# Designing a minibinder against an HNH domain-containing protein

## The starting design

The starting design is an 86-residue minibinder whose first two helices are called helix 1 and helix 2 here. How it sits on its target, an HNH domain-containing protein, is unsettled, because the modelling finds no reliable placement. All structures and binding effects described here are computed, not measured.

Target sequence: MGKGIVTDYPEICFICGRPSEAEHHLVFGTAGRELSEKDGLKVPVCNNCHNMGEILMRIHGNPMAERMSKIIGQLAWEKEYALQKADEFARIIDADREEGEVKQIIHKGGRETFRKRYGCSYL

Starting binder: MIDKKDLKELFEQLAEFLLNVFAIRSEEIFSEEEVKRRFKTLKSVIKSFYELLEDYLEGDEELEELFEKIMEKIDEKEEKILEKIR

In silico complex, binder last:
């Protein structure tokens, strides 16, 4: 099991803060689940918030929460991409260059790489 | 492709959903550090979404106003929960 990149607190349910009982893969479905696991796009959840609680207070079976899950997964991907590329550009480019310029270059790349890897964009 | 009006509505619904669940579940918490950490996470996620939407919508004033309103609502809710702990 790879480490998630979304939260610093893997033992606490991301939705409600109770103890975690499972991992929810933010982009789900057969192919999406495998990619989310590899990319760390997963959050700790309790069973009630995952799939056993009231429909309006849980992820699976709640259309709004399911759509939100995929959007959050894409946002996490794009944020991680931006962070990795900013650090990489800083090592390559002259130290006199402002970090803001590096970040601007990479914001658009994250969205495109997500689309290539996951086959779609939720944004 | 989602249109701009629908995207702003989704952003508001997302923020409300997360805030409501965080608020309900945070009533069980007795640690100020834990409450602050959860609300910092909530704000970070919503801010990340806002920043990507801002690029996508190219400086939409309605989106900016919505984001500021959401952040104020989150801060108010966090304060109320912290007051109950004290």
């Amino acid at each position: 099991m790879g480490k998630g990149i979304v939260t610093d607190y893997p033992e606490i349910c991301f939705i409600c803060g109770r103890p975690s009982e499972a991992e929810h893969h933010l982009v789900f479905g057969t192919a999406g689940r495998e990619l989310s696991e590899k990319d760390g796009l997963k959050v700790p959840v309790c069973n009630n918030c995952h799939n056993m609680g009231e429909i309006l207070m849980r992820i699976h079976g709640n259309p709004m929460a399911e759509r939100m899950s995929k959007i959050i997964g894409q946002l996490a991907w794009e944020k991680e991409y931006a962070l990795q590329k900013a650090d990489e550009f800083a090592r390559i480019i002259d130290a006199d260059r402002e970090e803001g310029e590096v970040k601007q270059i990479i914001h658009k790349g994250g969205r495109e790489t997500f689309r290539k890897r996951y086959g779609c964009s939720y944004l | 492709m989602i249109d701009k009006k629908d995207l702003k509505e989704l952003f508001e619904q997302l923020a409300e959903f997360l805030l409501n669940v965080f608020a309900i579940r945070s009533e069980e918490i007795f640690s100020e550090e834990e409450v602050k950490r959860r609300f910092k996470t909530l704000k970070s996620v919503i801010k990340s979404f806002y920043e990507l939407l801002e690029d996508y919508l190219e400086g939409d004033e309605e989106l900016e106003e919505l984001f500021e309103k959401i952040m104020e609502k989150i801060d108010e809710k966090e304060e109320k929960i912290l007051e109950k702990i004290r």

Each candidate makes one replacement in the best design so far and is compared with it. Only improvements are carried forward.

## Along the two helices

Lysine in place of Leu53, on binder helix 2, is predicted to be harmful. Neither version docks convincingly, so contacts cannot explain the cost of exchanging a hydrophobic side chain for a charged one.

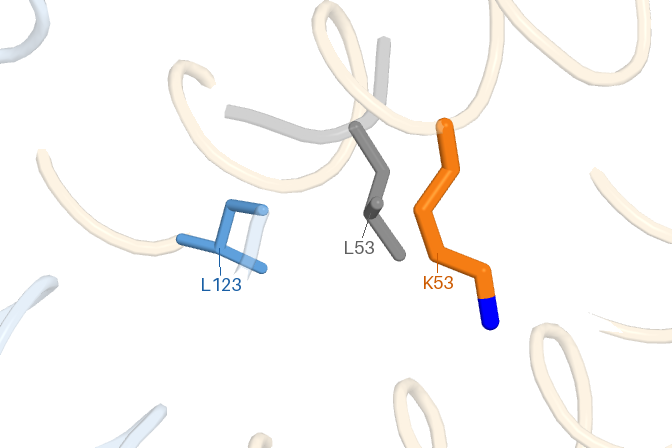
Lysine in place of binder Leu53, near target Leu123, with the old side chain gray, the new one orange and target residues blue. Here and below, any dashes link polar atoms that lie close in one sampled model; a bond that most other predictions lack is treated as absent in the text.

With alanine in place of Leu10, on binder helix 1, computed binding goes down. Alanine offers less nonpolar surface, but the placement stays uncertain and no particular lost contact can be blamed.

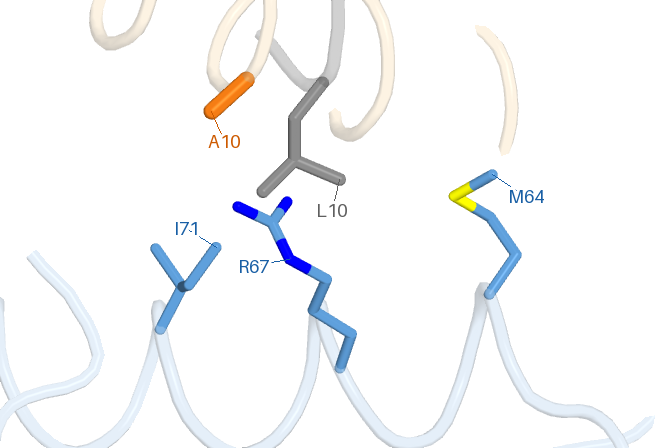
Alanine in place of binder Leu10, with target Met64, Arg67 and Ile71.

Phenylalanine in place of Tyr56, on binder helix 2, is predicted to be harmless, though no better. It keeps the ring and removes the hydroxyl. With both poses unreliable, this says little about the hydroxyl's role.

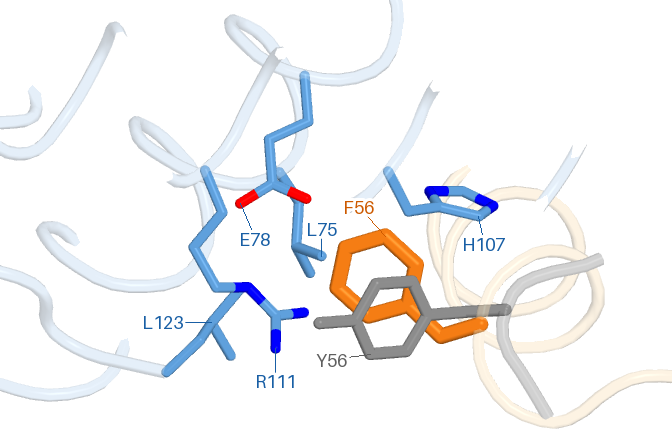
Phenylalanine in place of binder Tyr56, with the old binder overlaid on the new pose and target Leu75, His107, Arg111 and Leu123 shown.

Lysine in place of Glu28, on binder helix 1, leaves computed binding about level. Reversing this charge does not settle the binder on the target, and the starting design remains the best design so far.

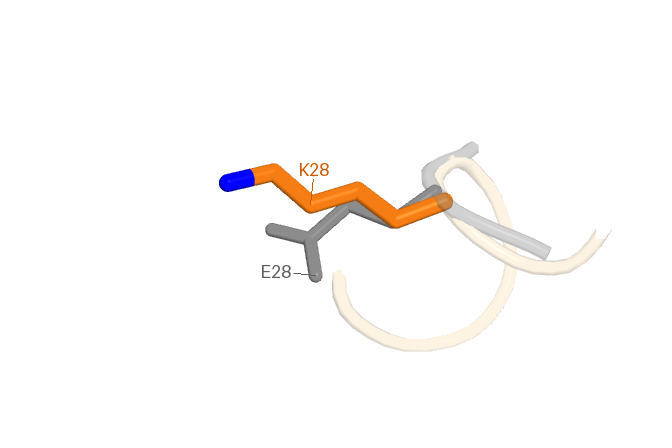
Lysine in place of binder Glu28, with the old binder overlaid on the new pose and no target residue near enough to draw.

## The middle of each helix

With phenylalanine in place of Leu14, on binder helix 1, the design is predicted to bind far more tightly. A well-defined pose appears, with the new ring against the target's own Phe14 and its Met64, Ala65 and Met68. A broad aromatic side chain probably fills this hydrophobic patch better than leucine can, anchoring the helix. This candidate becomes the best design so far.

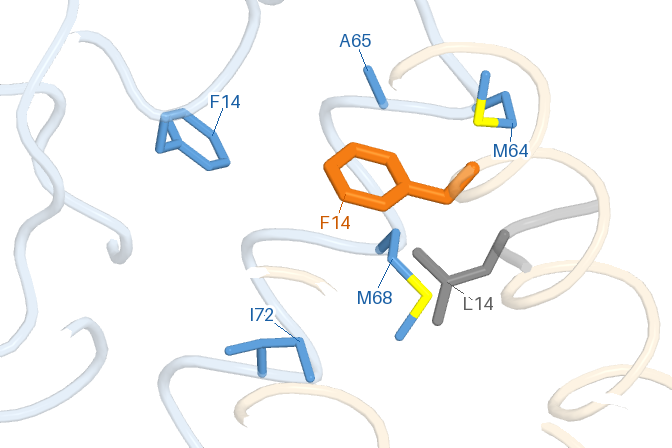
Phenylalanine in place of binder Leu14, with target Phe14, Met64, Ala65, Met68 and Ile72.

Tyrosine in place of Phe49, on binder helix 2, is predicted to destabilize the complex. The phenylalanine lies against target Phe14, Met68 and Ile72, whereas tyrosine keeps only Ile72. Binder residues on helix 1 pick up contacts with Met68 and Ile72, but Thr41, Val45 and Leu52 on helix 2 each give one up. The added hydroxyl may fit poorly in such nonpolar surroundings.

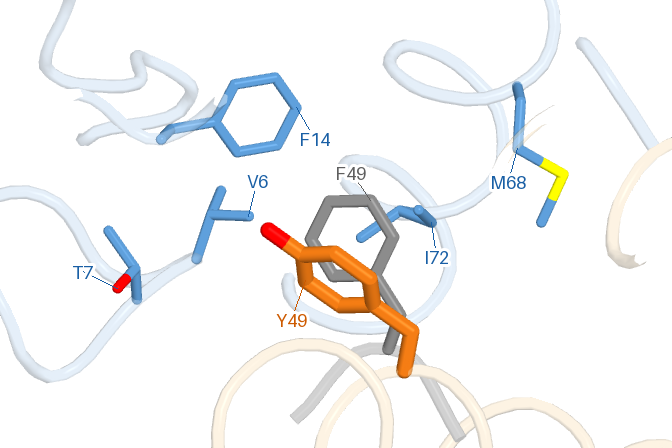
Tyrosine in place of binder Phe49, with target Val6, Thr7, Phe14, Met68 and Ile72.

Methionine in place of Phe17, on binder helix 1, makes little difference to predicted binding. Both side chains touch target Ile15, Met57, Arg58, Met64 and Ala65. A flexible hydrophobic chain apparently covers this surface about as well as a ring.

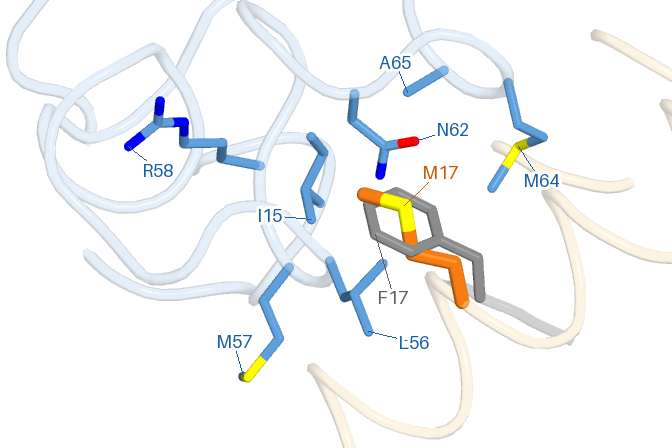
Methionine in place of binder Phe17, with target Ile15, Met57, Arg58, Met64 and Ala65.

## Helix 2 and the loops

Computed binding goes down with isoleucine in place of Glu58, in the binder loop after helix 2. Glutamate only grazes target Lys103, while isoleucine rests against Gly100, Lys103 and Gln104. Nearby, binder Asp55 and Tyr56 gain hydrogen bonds to target His107 and Arg111. However, binder Arg25, Thr41 and Leu52 lose touch with target Cys16, Tyr9 and Ala76, respectively. The gains at this polar edge may come at the expense of the fit elsewhere.

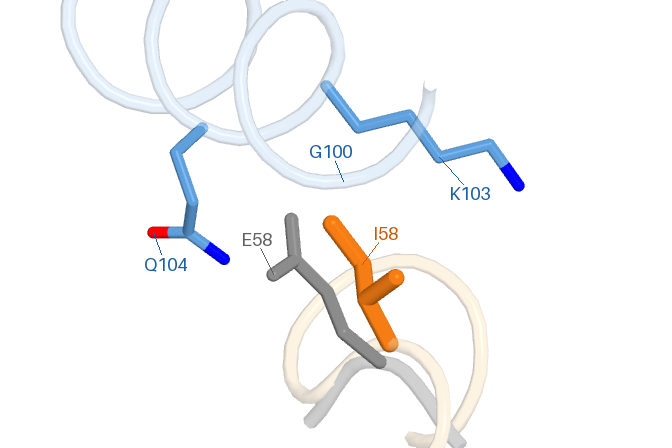
Isoleucine in place of binder Glu58, with target Gly100, Lys103 and Gln104.

Glycine in place of binder Phe49 is predicted to weaken binding. The ring's contacts with target Phe14 and Met68 vanish, and only a faint touch on Ile72 remains. Glycine also tends to loosen helices. Since tyrosine gives up the same partners, the common cause is probably the loss of phenylalanine's close nonpolar fit.

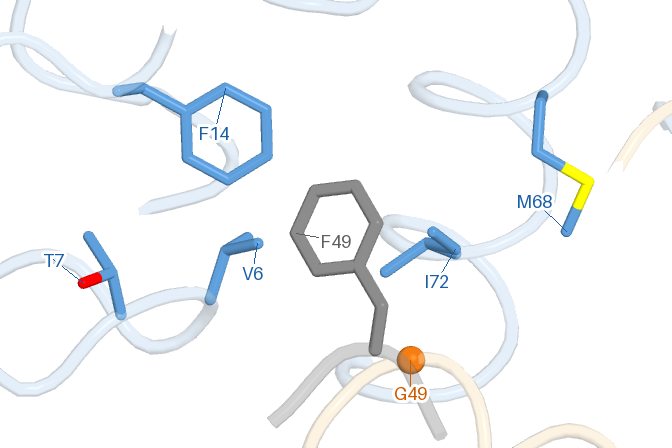
Glycine in place of binder Phe49, with target Val6, Thr7, Phe14, Met68 and Ile72.

Histidine in place of Arg38, on binder helix 2, is predicted to be harmful. Arginine lies against target Gly17, with its positive charge close to target Arg18. Histidine removes that pairing of like charges but only brushes Cys16 and Gly17, and binder Thr41 and Phe49 separate from target Tyr9 and Met68. The long arginine side chain may be worth more in packing than it costs in repulsion.

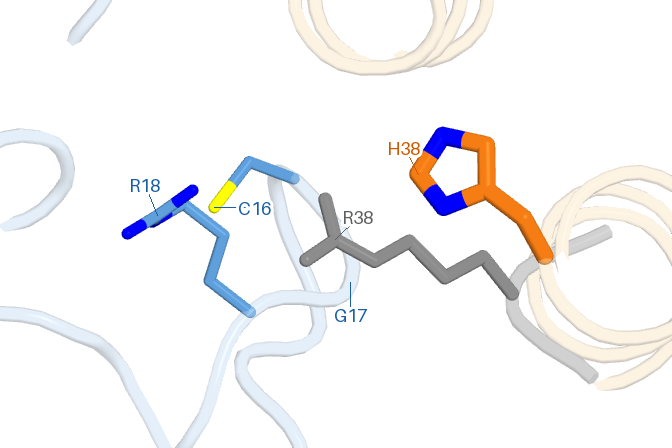
Histidine in place of binder Arg38, with target Cys16, Gly17 and Arg18.

With lysine in place of Val45, on binder helix 2, the design is predicted to bind more weakly. Lysine keeps valine's contact with target Phe14 and adds a hydrogen bond to that residue's backbone. Meanwhile, binder Thr41 leaves target Tyr9 and Ile12, and binder Phe14 leaves Ala65. One hydrogen bond may not repay the cost of bringing a long, charged side chain to the hydrophobic patch.

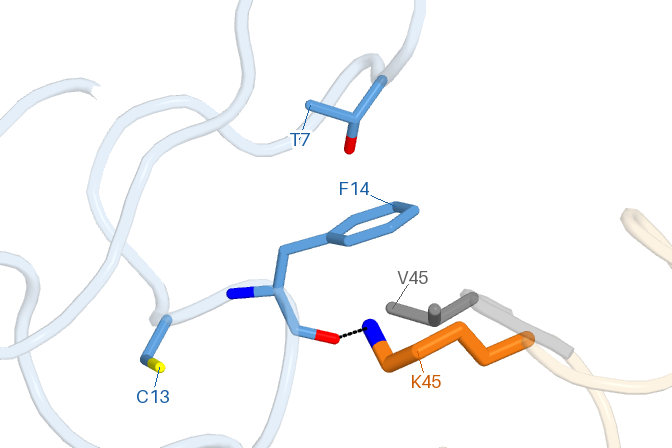
Lysine in place of binder Val45, with target Thr7, Cys13 and Phe14.

Tyrosine in place of Ile2, in the binder's N-terminal loop, is predicted to destabilize the complex severely. Locally it looks favorable: it retains isoleucine's contacts with target Arg67 and Ile71, reaches Leu123 and hydrogen-bonds to Arg67. Yet binder Leu10, Phe14 and Leu52 lose target Met64, Ala65 and Ile72, respectively. The larger ring may shift the helices, although the contacts do not fully explain so large a drop.

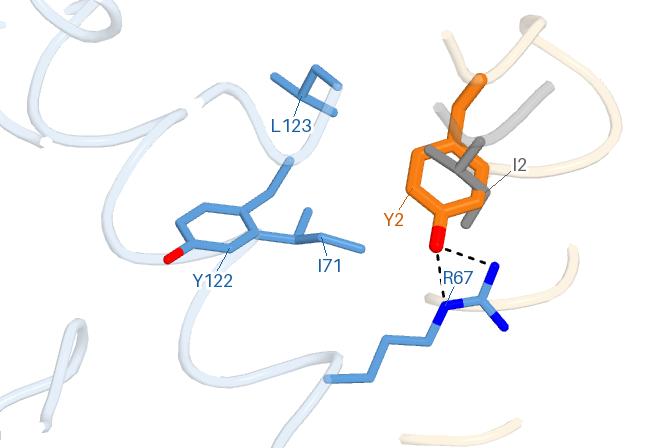
Tyrosine in place of binder Ile2, with target Arg67, Ile71, Tyr122 and Leu123.

## The face of helix 1

Computed binding goes down sharply with phenylalanine in place of binder Gln13. Glutamine touches target Met64, and the ring extends to Met68 as well. Next door, however, binder Phe14 loses Met64 and Ala65 while picking up Ile72. The second rigid ring seems to crowd the anchor out of its position.

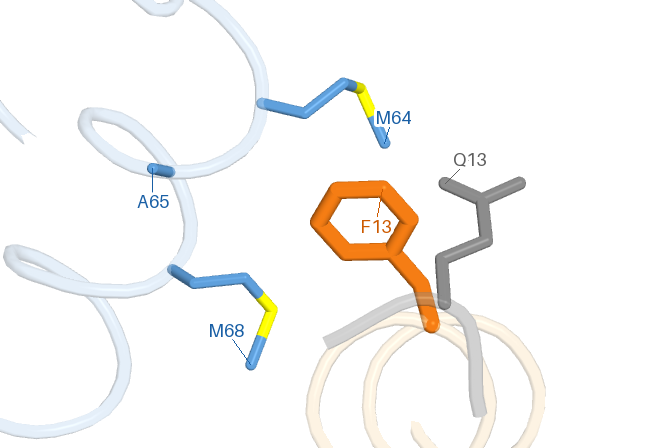
Phenylalanine in place of binder Gln13, with target Met64, Ala65 and Met68.

Asparagine in place of binder Val21 is predicted to stabilize the complex. It preserves valine's contacts with target Ile15, Cys16 and Met57 and adds a hydrogen bond to the Met57 backbone. A short amide plausibly suits this spot because it supplies a polar partner with little extra bulk. Other shifts may contribute: binder Ser48 gains a hydrogen bond to the backbone of target Val6, and binder Arg38 is no longer close to target Arg18. Asn21 joins Phe14 in the best design so far.

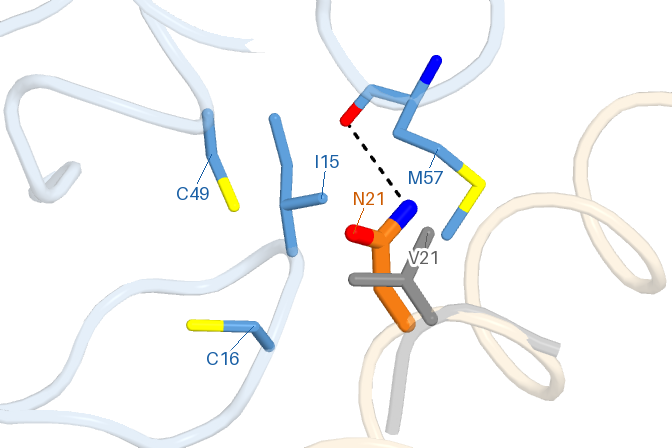
Asparagine in place of binder Val21, with target Ile15, Cys16, Cys49 and Met57.

Lysine in place of binder Phe14 is predicted to be very harmful. The ring that sits among target Phe14, Met64, Ala65 and Met68 is gone, and the binder no longer has a dependable pose. A charge is poorly suited to this patch, but uncharged leucine also leaves the pose unsettled, so the ring's size and shape probably matter too.

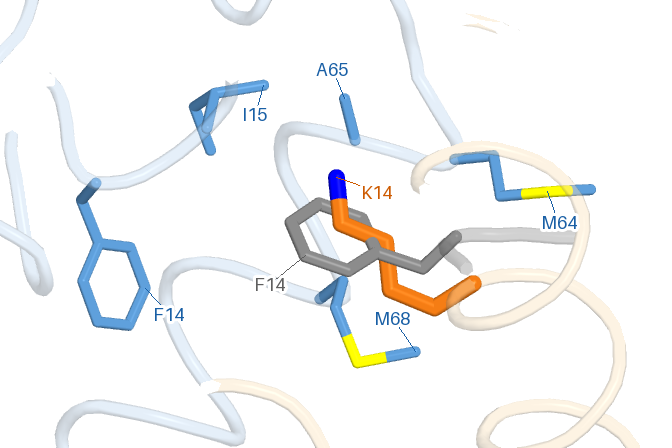
Lysine in place of binder Phe14, with target Phe14, Ile15, Met64, Ala65 and Met68.

Methionine in place of binder Gln13 is predicted to be harmless, without a clear gain. Like glutamine, it touches only target Met64. Together with the phenylalanine result, this suggests that a slender, flexible shape matters more here than polarity.

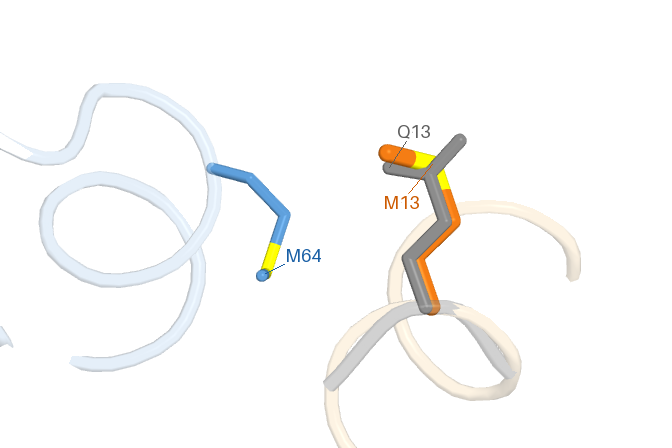
Methionine in place of binder Gln13, with target Met64.

## The flanks of the interface

With alanine in place of Thr41, on binder helix 2, computed binding holds about steady. Alanine still reaches target Tyr9, so threonine's hydroxyl and extra methyl group appear to add little. Elsewhere, binder Phe49 gains a contact with target Met68 as binder Phe11 loses one. Threonine stays.

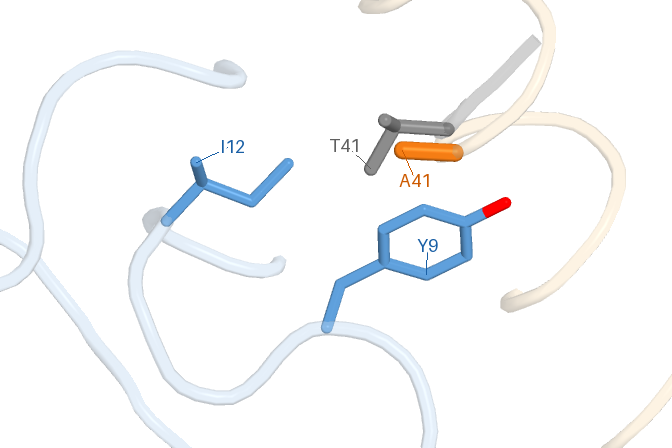
Alanine in place of binder Thr41, with target Tyr9 and Ile12.

Computed binding goes up with methionine in place of Leu7, on binder helix 1. Both side chains rest on target Ile71, so the local contact does not explain the gain. Further away, binder Leu18 meets target Phe14 and binder Ser44 hydrogen-bonds to target Tyr9, while binder Ile2, Phe11 and Val45 each lose a contact. The unbranched methionine may let the helices settle a little differently. This replacement is kept.

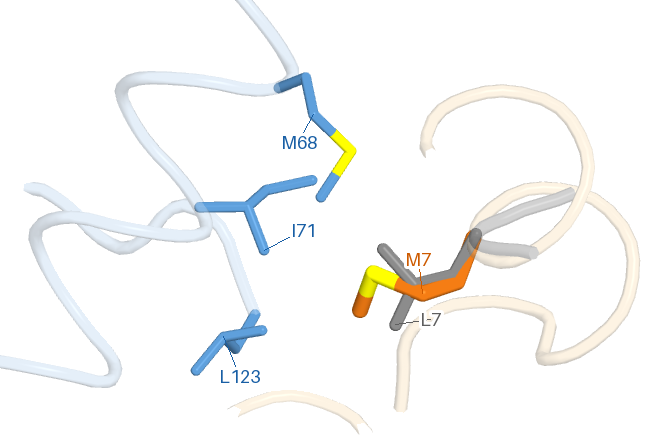
Methionine in place of binder Leu7, with target Met68, Ile71 and Leu123.

## The resulting complex

The best design overall carries methionine in place of Leu7, phenylalanine in place of Leu14 and asparagine in place of Val21. It has a well-defined modelled interface and is predicted to bind far more tightly than the starting design.

Final binder: MIDKKDMKELFEQFAEFLLNNFAIRSEEIFSEEEVKRRFKTLKSVIKSFYELLEDYLEGDEELEELFEKIMEKIDEKEEKILEKIR

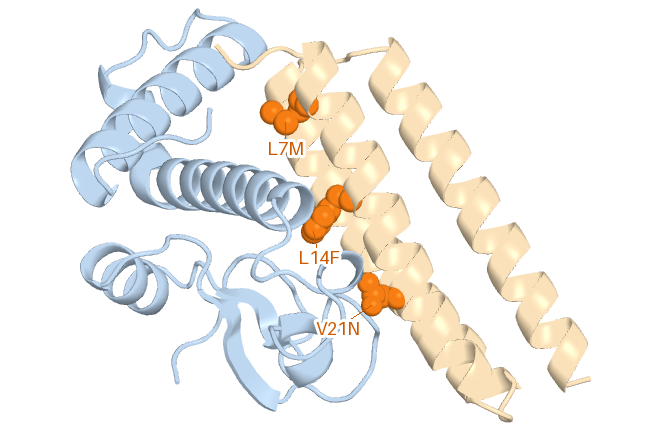
The whole final complex, with the target pale blue, the binder pale orange and the side chains that differ from the start as orange spheres.

## What this target wants from a binder

Above all, the predictions favor phenylalanine at binder position 14, set among target Phe14, Met64, Ala65 and Met68. They also favor phenylalanine at 49, which in the final model covers target Val6, Thr7, Phe14 and Ile72. Binder Leu10 and Leu53 both end up against target Met68 and are probably best left hydrophobic, though they were varied only without a reliable pose.

Around this core, the predictions favor methionine at binder position 7 and asparagine at 21, where it can reach the backbone of target Met57. Position 17 accepts phenylalanine or methionine, 13 glutamine or methionine, and 41 threonine or alanine. Binder Leu18, Phe22 and Arg25 extend the interface along the target loop from Phe14 to Arg18, while binder Leu52 and Tyr56 cover target Leu75.

The predictions argue against lysine at binder positions 14, 45 and 53, bulky rings at 2 and 13, and tyrosine or glycine at 49. They also prefer Arg38 to histidine and Glu58 to isoleucine. New contacts and hydrogen bonds appear worthwhile only when the central hydrophobic fit survives them.